The binder covers a surface made mostly of loops on a PKD domain-containing protein from Natronorubrum. Aromatic rings and prolines sit there among small polar residues and several acidic side chains.

Target sequence: MWTRRTFVGTAASTAALLAGCLGDDNGDEDDDATEDNNGYDPHLDEIDDYEPVDRTGESEITIQISPDSEPAFDPDAVMVDSNTEVTWRWSDSAGEIEPVEMHSPCQWTGSDGGTSHSWTFPFEGKYVIGYSSPTVEEVTGTMFVVDPDD

The starting design is a helical minibinder of 78 residues: LKKILKRIMEAIFALGYPRPEYQRYMRRLFRRFEKRLEKAGKSAKAYIAEIERIVQENRKNPEAIYAALQDLLKRLKQ

Modelled complex:
């Protein structure tokens, strides 16, 4: 649609326009120019504050949720590589998990019944997962999805 | 090399996933591809073809594009 003939021979110009000034970047990111990570803010600088259990290098992990325990998530802070399959397990079939925070463009919305749920997370970032049921007020656990270094 | 990768990245954005956060993640990923493919020398064309194949195969699923490209980048690391 917007691929009119005006794009002919303008690859470099188009690249400059796309890189610096398109309307979808306009104002939003320039307004936040004092923060270099606008639109990319995975909150991974918080890792040292949480001291998460390191599960990087594993292709899949399991997190047990026991809402009567303190902490309810085991582990309550975990670190995994991107594209690790993560499984949460709990005992109450009326329980569910959902994202409370996702510092990434991930579109996961939570579990859909049962006593376990699995998801593979490609986007690096901090995730806070909440568990609740009709009889249990929300408890949370934290997951850091990390990108293997460049 | 930069021009080719930039065109592929722009084609990904044109597939209709306009969220700025996704685009920032993808831009960072392509900068890492650029660095590694500059070191790949003669092999870079094969990797470019693989990137294009991944985009083509996953045209309707932006998360799948990112996931598959990220896996490809990991295989290029060593």
């Amino acid at each position: 649609m917007w691929t009119r003939r005006t794009f002919v021979g303008t690859a470099a110009s188009t690249a400059a326009l796309l890189a610096g000034c398109l309307g979808d970047d306009n104002g939003d990111e320039d307004d936040d120019a004092t923060e270099d990570n606008n639109g990319y803010d995975p909150h991974l600088d918080e890792i040292d504050d949480y001291e998460p259990v390191d599960r990087t290098g594993e292709s899949e992990i399991t997190i047990q949720i026991s809402p009567d325990s303190e902490p309810a998530f085991d582990p309550d802070a975990v670190m995994v590589d991107s594209n690790t399959e993560v499984t949460w397990r709990w005992s109450d079939s009326a329980g569910e998990i959902e994202p409370v925070e996702m510092h990434s463009p991930c579109q996961w919305t939570g579990s859909d019944g049962g006593t376990s749920h699995s998801w593979t997370f490609p986007f690096e970032g901090k995730y806070v997962i909440g568990y609740s049921s009709p009889t249990v007020e929300e408890v949370t656990g934290t997951m850091f999805v990390v990108d293997p270094d460049d | 090399l930069k021009k080719i990768l930039k065109r592929i990245m722009e084609a990904i954005f044109a597939l209709g996933y306009p969220r700025p956060e996704y685009q920032r993640y993808m831009r960072r990923l392509f900068r890492r591809f650029e660095k590694r493919l500059e070191k790949a020398g003669k092999s870079a064309k094969a990797y470019i073809a693989e990137i294009e194949r991944i985009v083509q195969e996953n045209r309707k699923n932006p998360e799948a594009i990112y996931a598959a490209l990220q896996d490809l980048l990991k295989r290029l690391k060593q």

Binder helix 2 lies against target Y40, S104, P105 and F123, while helix 4 runs past target P122, S82 and N83 toward the C-terminal tail. Every structure and outcome here is computed, and none is measured at the bench. Each candidate is ranked against the parent, the best design up to that point.

## Candidate 1

E10S changes a helix 1 residue with no stable target contact. Y25L replaces a helix 2 tyrosine that rests against target Y40, S104, P105, F123 and E124 and hydrogen-bonds to the backbone of H103 and E124. The predicted affinity flag for the pair is sharply down.

No reliable binding pose emerges. Leucine has neither the ring nor the hydroxyl, which makes Y25L the likelier cause, though it is not tested alone.

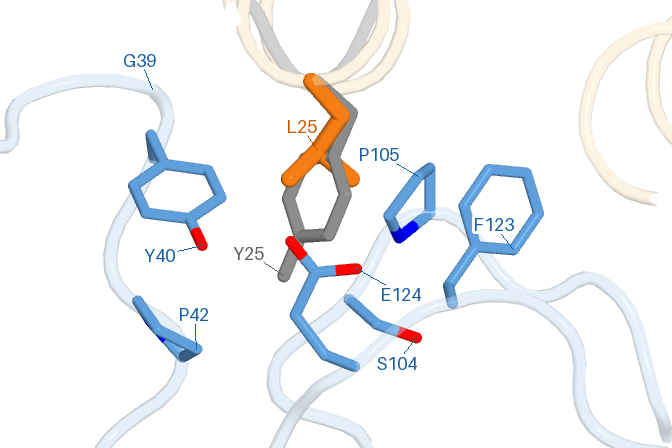
Y25L overlaid on the parent's pose near target Y40, P105 and F123, with the old side chain gray, the new one orange and target residues blue. Each close-up shows one of several predicted models, with close polar atoms joined by dashes; the text follows the consensus of the predictions, so the two can differ.

## Candidate 2

Y25K puts lysine in the same tyrosine site. Q70N shortens a helix 4 amide that hydrogen-bonds to target S82 and the P122 backbone. Against this target, the pair is predicted to be very unfavorable.

The binder's placement becomes uncertain. A flexible, charged chain is probably a poor substitute for a flat ring among the target's aromatics and proline.

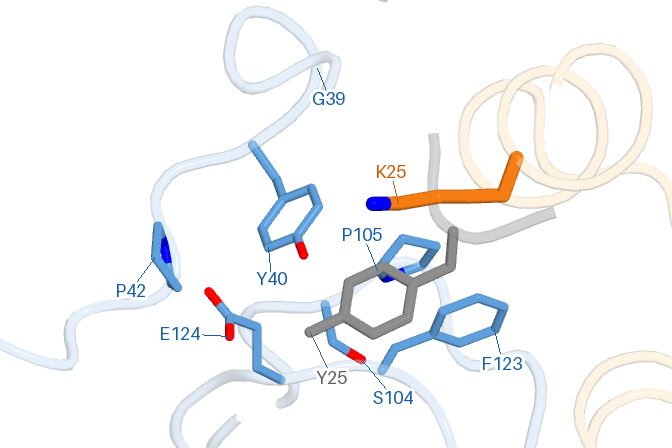
Y25K beside target Y40, P105, F123 and E124.

## Candidate 3

R24P and R32M both alter helix 2. Binder R24 touches target G39 and hydrogen-bonds to the D36 and N38 backbone, while binder R32 forms a salt bridge with target D147. With these mutations, the binder is expected to bind much less strongly.

The complex has no dependable arrangement. Proline may distort the helix, and neutral methionine cannot keep the salt bridge, so either could be responsible.

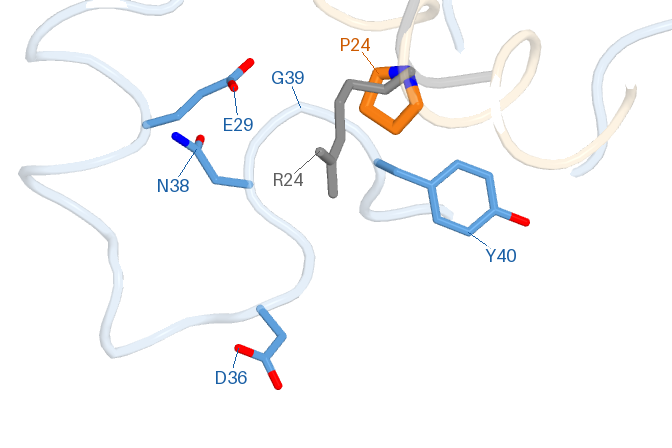
R24P on the parent's pose, with target D36, N38 and G39.

## Candidate 4

Y25Q swaps the helix 2 tyrosine for an amide. Y66M replaces a helix 4 ring that lies on target P122 and F123 and hydrogen-bonds to E124. Predicted binding, given both, drops steeply.

The new contacts cannot be assigned with confidence. Both tyrosines meet target F123, so their removal plausibly loosens both helices at once.

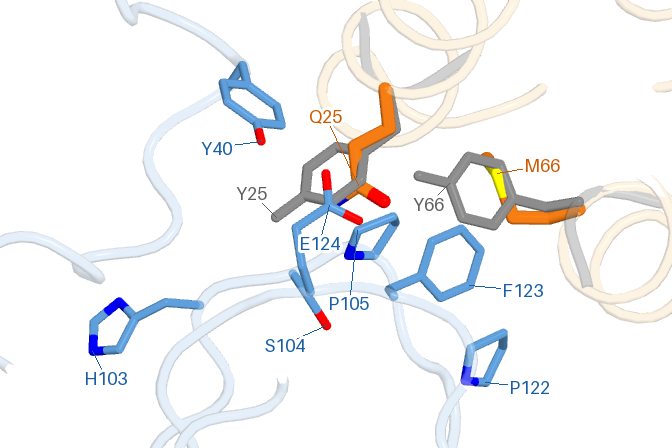
Y25Q and Y66M on the parent's pose, around target P122, F123 and E124.

## Candidate 5

Q23K changes a helix 2 residue without a lasting contact, and R32Y replaces the arginine paired with target D147. In short, the prediction is much worse binding.

No clear docking position remains. Tyrosine brings bulk without positive charge, which probably suits the acidic tail poorly, although Q23K may contribute.

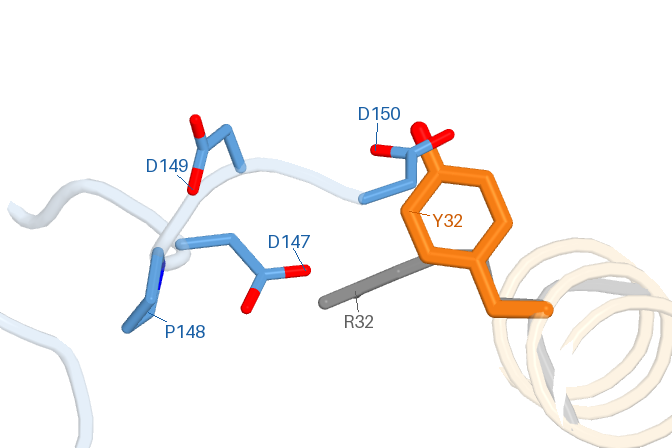
R32Y on the parent's pose, beside target D147 through D150.

## Candidate 6

R19F alters a binder loop residue that only grazes target P105 and Q107. R28D replaces a helix 2 arginine that leans on target Y40 and hydrogen-bonds to it. The computed affinity flag points far down.

The prediction settles on no trustworthy pose. Aspartate likely gives up the target Y40 contact while bringing negative charge toward an acidic surface.

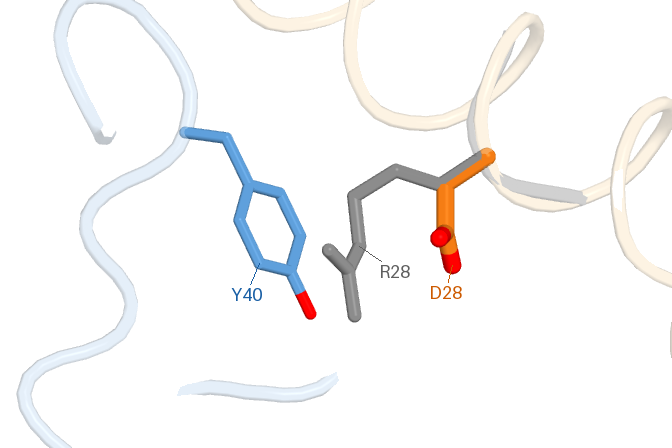
R28D on the parent's pose, next to target Y40.

## Candidate 7

E21Y replaces a helix 2 glutamate that contacts target G39, S104 and P105 and bonds to the S104 backbone. E63V replaces a helix 4 glutamate that touches target F123 and bonds to the Q107 backbone. For this target, the combination is modelled as strongly unfavorable.

The interface is left unresolved. Both glutamates may act as hydrogen-bond acceptors of suitable reach, a role that valine cannot fill and tyrosine may be too bulky for.

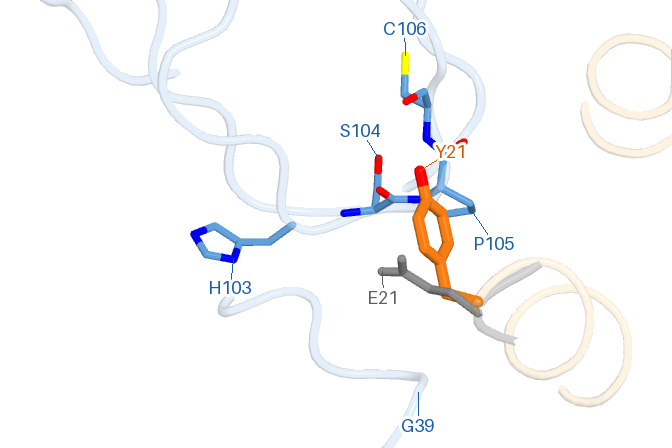
E21Y on the parent's pose, with target G39, S104 and P105.

## Candidate 8

P20R and Y22M sit at the start of helix 2. Binder P20 has no persistent contact, while binder Y22 rests on target F123. Mutated this way, the binder is predicted to bind far less strongly.

No convincing complex results. Methionine may cover target F123 less well than a ring does, and the proline may help define where the helix begins.

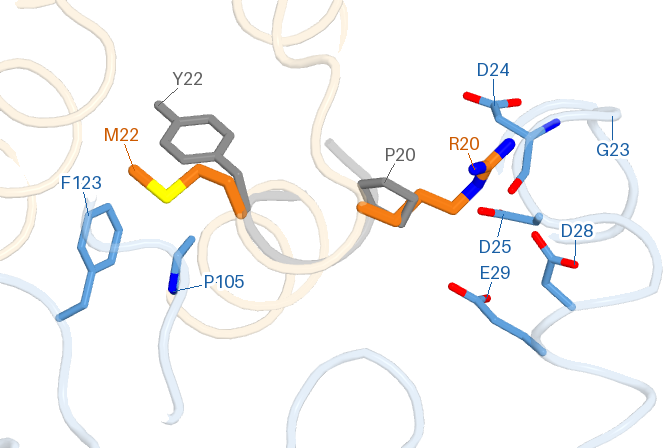
Y22M and P20R on the parent's pose, with target D24, P105 and F123.

## Candidate 9

R7S changes a helix 1 residue that has no regular partner on the target. R28G removes the side chain lying against target Y40. Modelled binding drops with this pair, though less steeply than for the earlier candidates.

The pose is again uncertain. As with R28D, losing arginine's reach is a plausible cause, and glycine can also destabilize a helix.

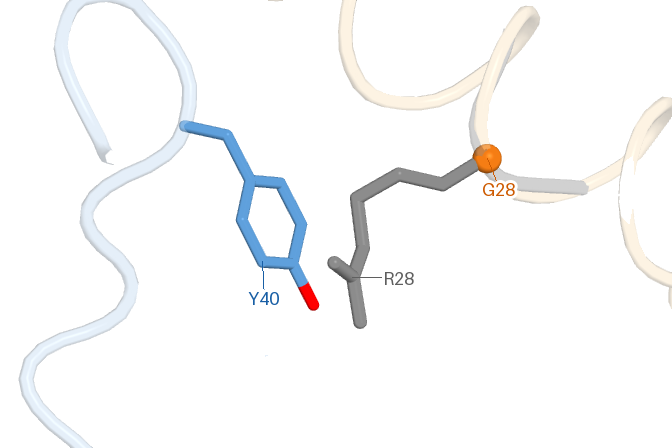
R28G on the parent's pose, beside target Y40.

## Candidate 10

R19D reverses the charge of the loop residue that brushes target P105 and Q107. K74R replaces a helix 4 lysine that touches target P148 and hydrogen-bonds to the side chain and backbone of S82. The short version is that much better binding is predicted.

The binder shifts, with D19 still only brushing the same residues and R74 keeping target P148 but not the S82 bonds. Binder K6 gains a salt bridge to target D31, and binder Q70 a hydrogen bond to target E124. The bonds from binder Y17 to target Q107 and from binder A67 to target N83 disappear.

Contacts at the mutated sites do not explain the gain, and neither mutation can be credited alone. Both carry forward in the new parent.

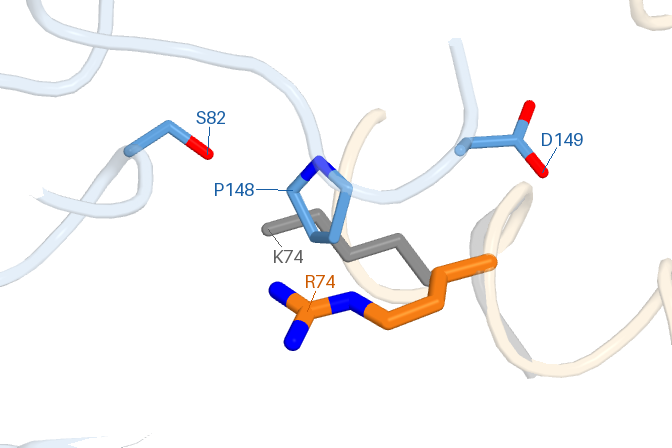
K74R with target S82, P148 and D149, the old binder laid onto the new pose.

## Candidate 11

E63R reverses the charge that meets target F123 and the Q107 backbone. R74L replaces the new arginine against target P148. Predicted affinity is flagged as far below the parent's.

The binder cannot be placed reliably. Arginine, like valine earlier, cannot accept a hydrogen bond through its side chain at position 63. Leucine also removes a positive charge near the acidic tail, which may add to the loss.

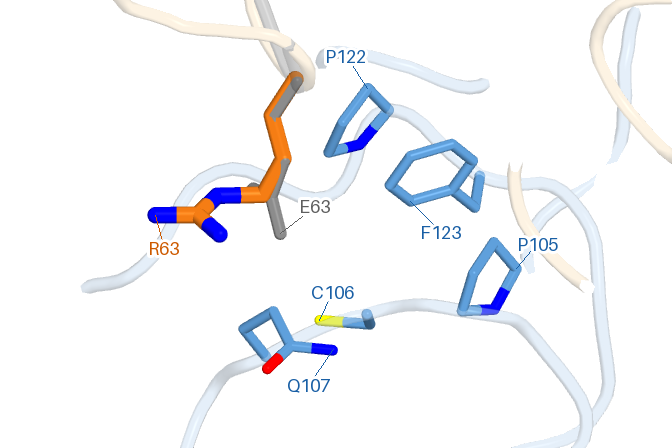
E63R on the parent's pose, near target Q107 and F123.

## Candidate 12

Y17W enlarges a binder loop residue now in faint contact with target P105 and Q107. Y25Q removes the ring seated among target Y40, P105 and F123. The computed effect on binding to the target is highly unfavorable.

There is no credible pose to inspect. Y25Q fares badly with different companion mutations, suggesting that a polar amide cannot replace the ring's packing.

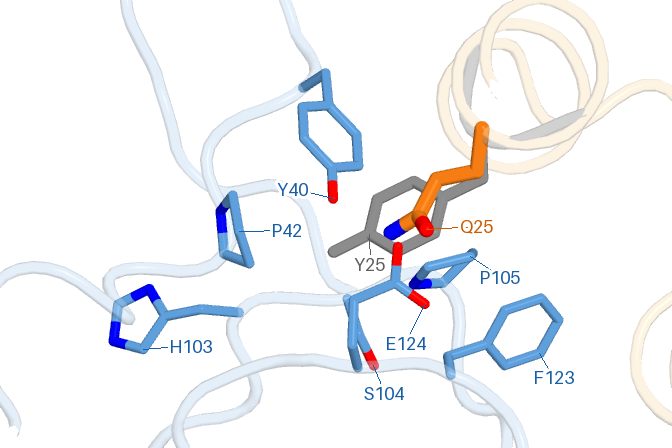
Y25Q on the parent's pose, among target Y40, P105 and F123.

## Candidate 13

K6R changes the helix 1 lysine paired with target D31. R24Y replaces an arginine that, in this parent, rests on target G39. If the binder takes both, it is expected to bind much more weakly.

In a shifted pose, binder R6 only skims target E29, and binder Y24 scarcely reaches target N37. Binder E21, R31 and E63 gain packing against target Y40, E35 and Q107, respectively, but binder R28 stops packing against Y40. The additions apparently do not offset the lost salt bridge and packing.

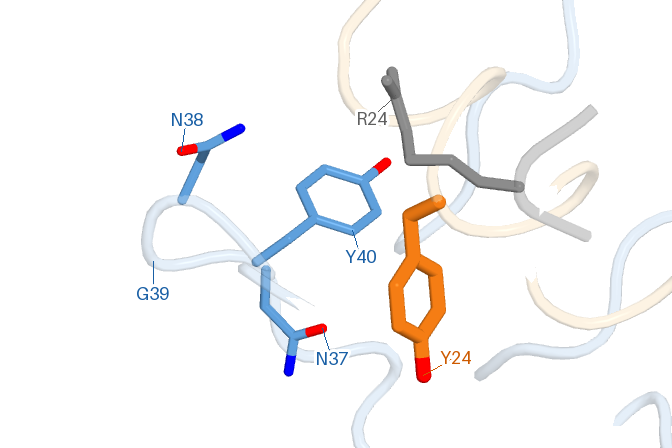
R24Y beside target N37, N38, G39 and Y40.

## Candidate 14

E21Y adds a ring where glutamate touches target S104 and P105. Y25S takes one away a helical turn later, beside target Y40 and F123. Given this exchange, predicted binding falls a long way.

No well-defined complex appears. Serine's hydroxyl probably sits too close to the helix to stand in for tyrosine's, and a ring at binder position 21 does not rescue the design.

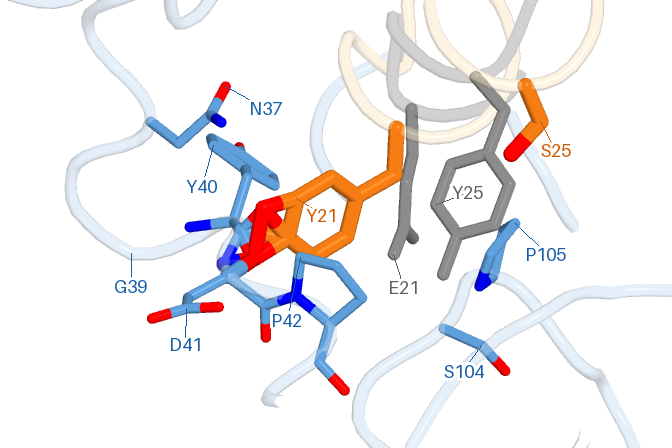
Y25S and E21Y with target G39, Y40, S104 and P105.

## Candidate 15

R28I and R32L make neighboring helix 2 positions hydrophobic. In this parent, binder R28 contacts target Y40 and forms salt bridges with E124 and D150, while binder R32 pairs with target D147, D149 and D150. In brief, much worse binding is expected.

The docking is indeterminate. Aliphatic side chains would leave these target carboxylates without their positive partners, a likely reason for the loss.

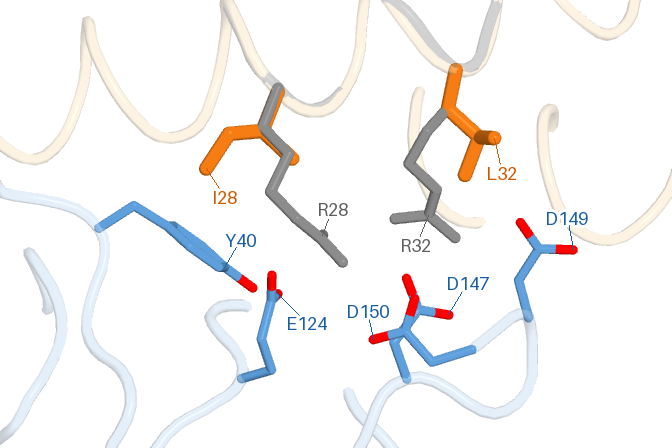
R28I and R32L on the parent's pose, with target Y40, E124, D147, D149 and D150.

## Candidate 16

A11K adds a charge at a helix 1 position with no sustained contact. Q70N shortens the amide that now hydrogen-bonds to target S82 and E124. The predicted affinity flag for these mutations is up.

Binder K11 still has no stable partner. Binder N70 keeps target S82 and trades E124 for D147 and the P122 backbone. As the pose shifts, binder E63 packs against target Q107, the binder A67 backbone regains target N83, and binder K77 bonds to the target D149 backbone. Hydrogen bonds from binder Y66 to target E124 and binder D71 to target N83 are lost.

The shorter amide may seat helix 4 better, though K11 could help through long-range attraction to the acidic target. The result also points to Y25K as the main liability in candidate 2. A11K and Q70N both join the parent.

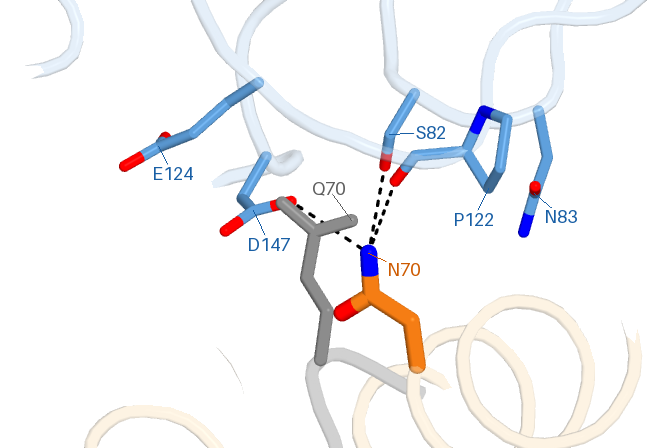
Q70N among target S82, N83, P122, E124 and D147.

## Candidate 17

Y17R replaces the loop tyrosine, which hydrogen-bonds to target Q107 in this parent. R32W replaces the arginine bridged to target D147. On this target, the pair is computed to be very unfavorable.

No pose is secure enough to show new contacts. Tryptophan, like methionine, tyrosine and leucine before it, removes the charge at binder position 32, a plausible common cause.

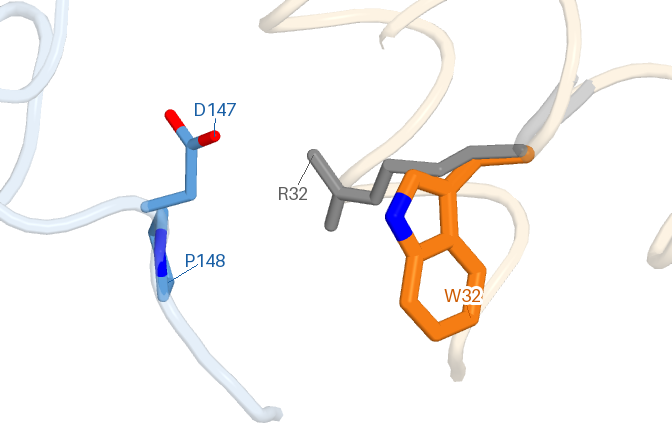
R32W on the parent's pose, beside target D147 and P148.

## Candidate 18

Y22W enlarges the ring lying on target P105 and F123. Y25Q replaces its neighbor, which shares those contacts and bonds to the target H103 and E124 backbone. So mutated, the binder is predicted to bind far less strongly.

Its position on the target is unclear. A larger ring at binder position 22 seems unable to compensate for losing Y25, and the parent stands.

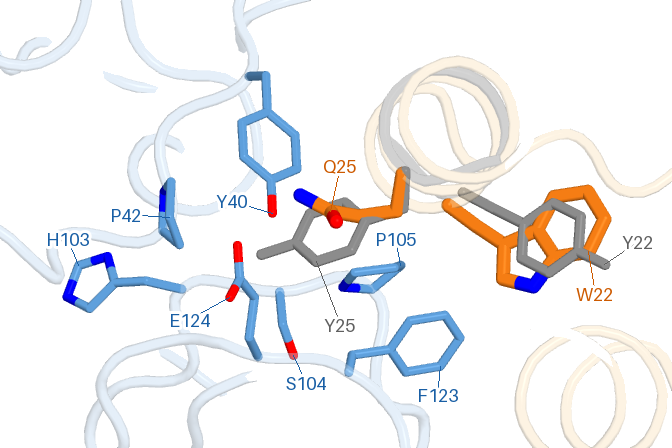
Y25Q and Y22W on the parent's pose, with target Y40, P105, F123 and E124.

## What the predictions favor

Candidate 16 ranks highest in the series. It carries A11K, R19D, Q70N and K74R, has a confidently modelled interface, and is predicted to bind far better than the start.

Final sequence: LKKILKRIMEKIFALGYPDPEYQRYMRRLFRRFEKRLEKAGKSAKAYIAEIERIVQENRKNPEAIYAALNDLLRRLKQ

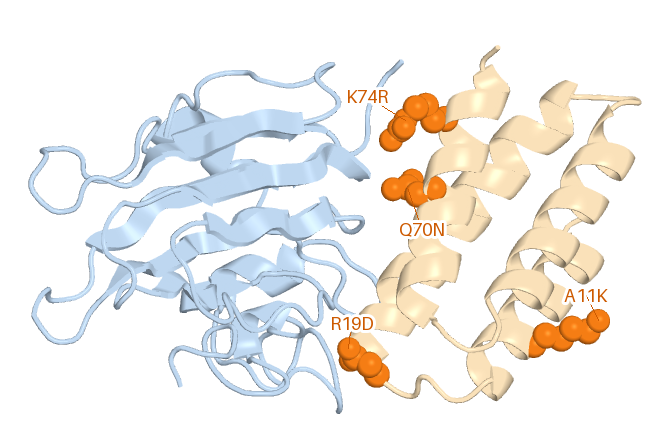
The whole final complex, with the target pale blue, the binder pale orange and side chains that differ from the start as orange spheres.

The predictions favor an aromatic center. Binder Y25 packs among target Y40, P105 and F123 while hydrogen-bonding to the H103 and E124 backbone, and binder Y22 and Y66 extend the cover over target P105, P122 and F123. Every candidate with leucine, lysine, glutamine or serine at position 25 ranks far lower.

Beside this center, they favor long, positive side chains on helix 2. In the final model, binder R24 pairs with target D24, binder R28 with target E124 and D147 while lying on Y40, and binder R32 with target D147. Acidic residues also have a place, as binder E21 and E63 bond to the target backbone at S104 and Q107.

Along helix 4, the favored design has a small A67 against target P122, a short amide at N70 between target S82 and D147, and basic R74 and K77 along the target's tail. Because the mutations come in pairs, preferences at single positions remain inferences, especially for binder K11 and D19, which make little or no contact.

Overall, the predictions favor keeping the central tyrosines, the helix 2 arginines and the backbone-binding glutamates. They disfavor neutral or acidic replacements for those arginines, proline or glycine within the contact face of helix 2, and a nearby ring as a substitute for Y25.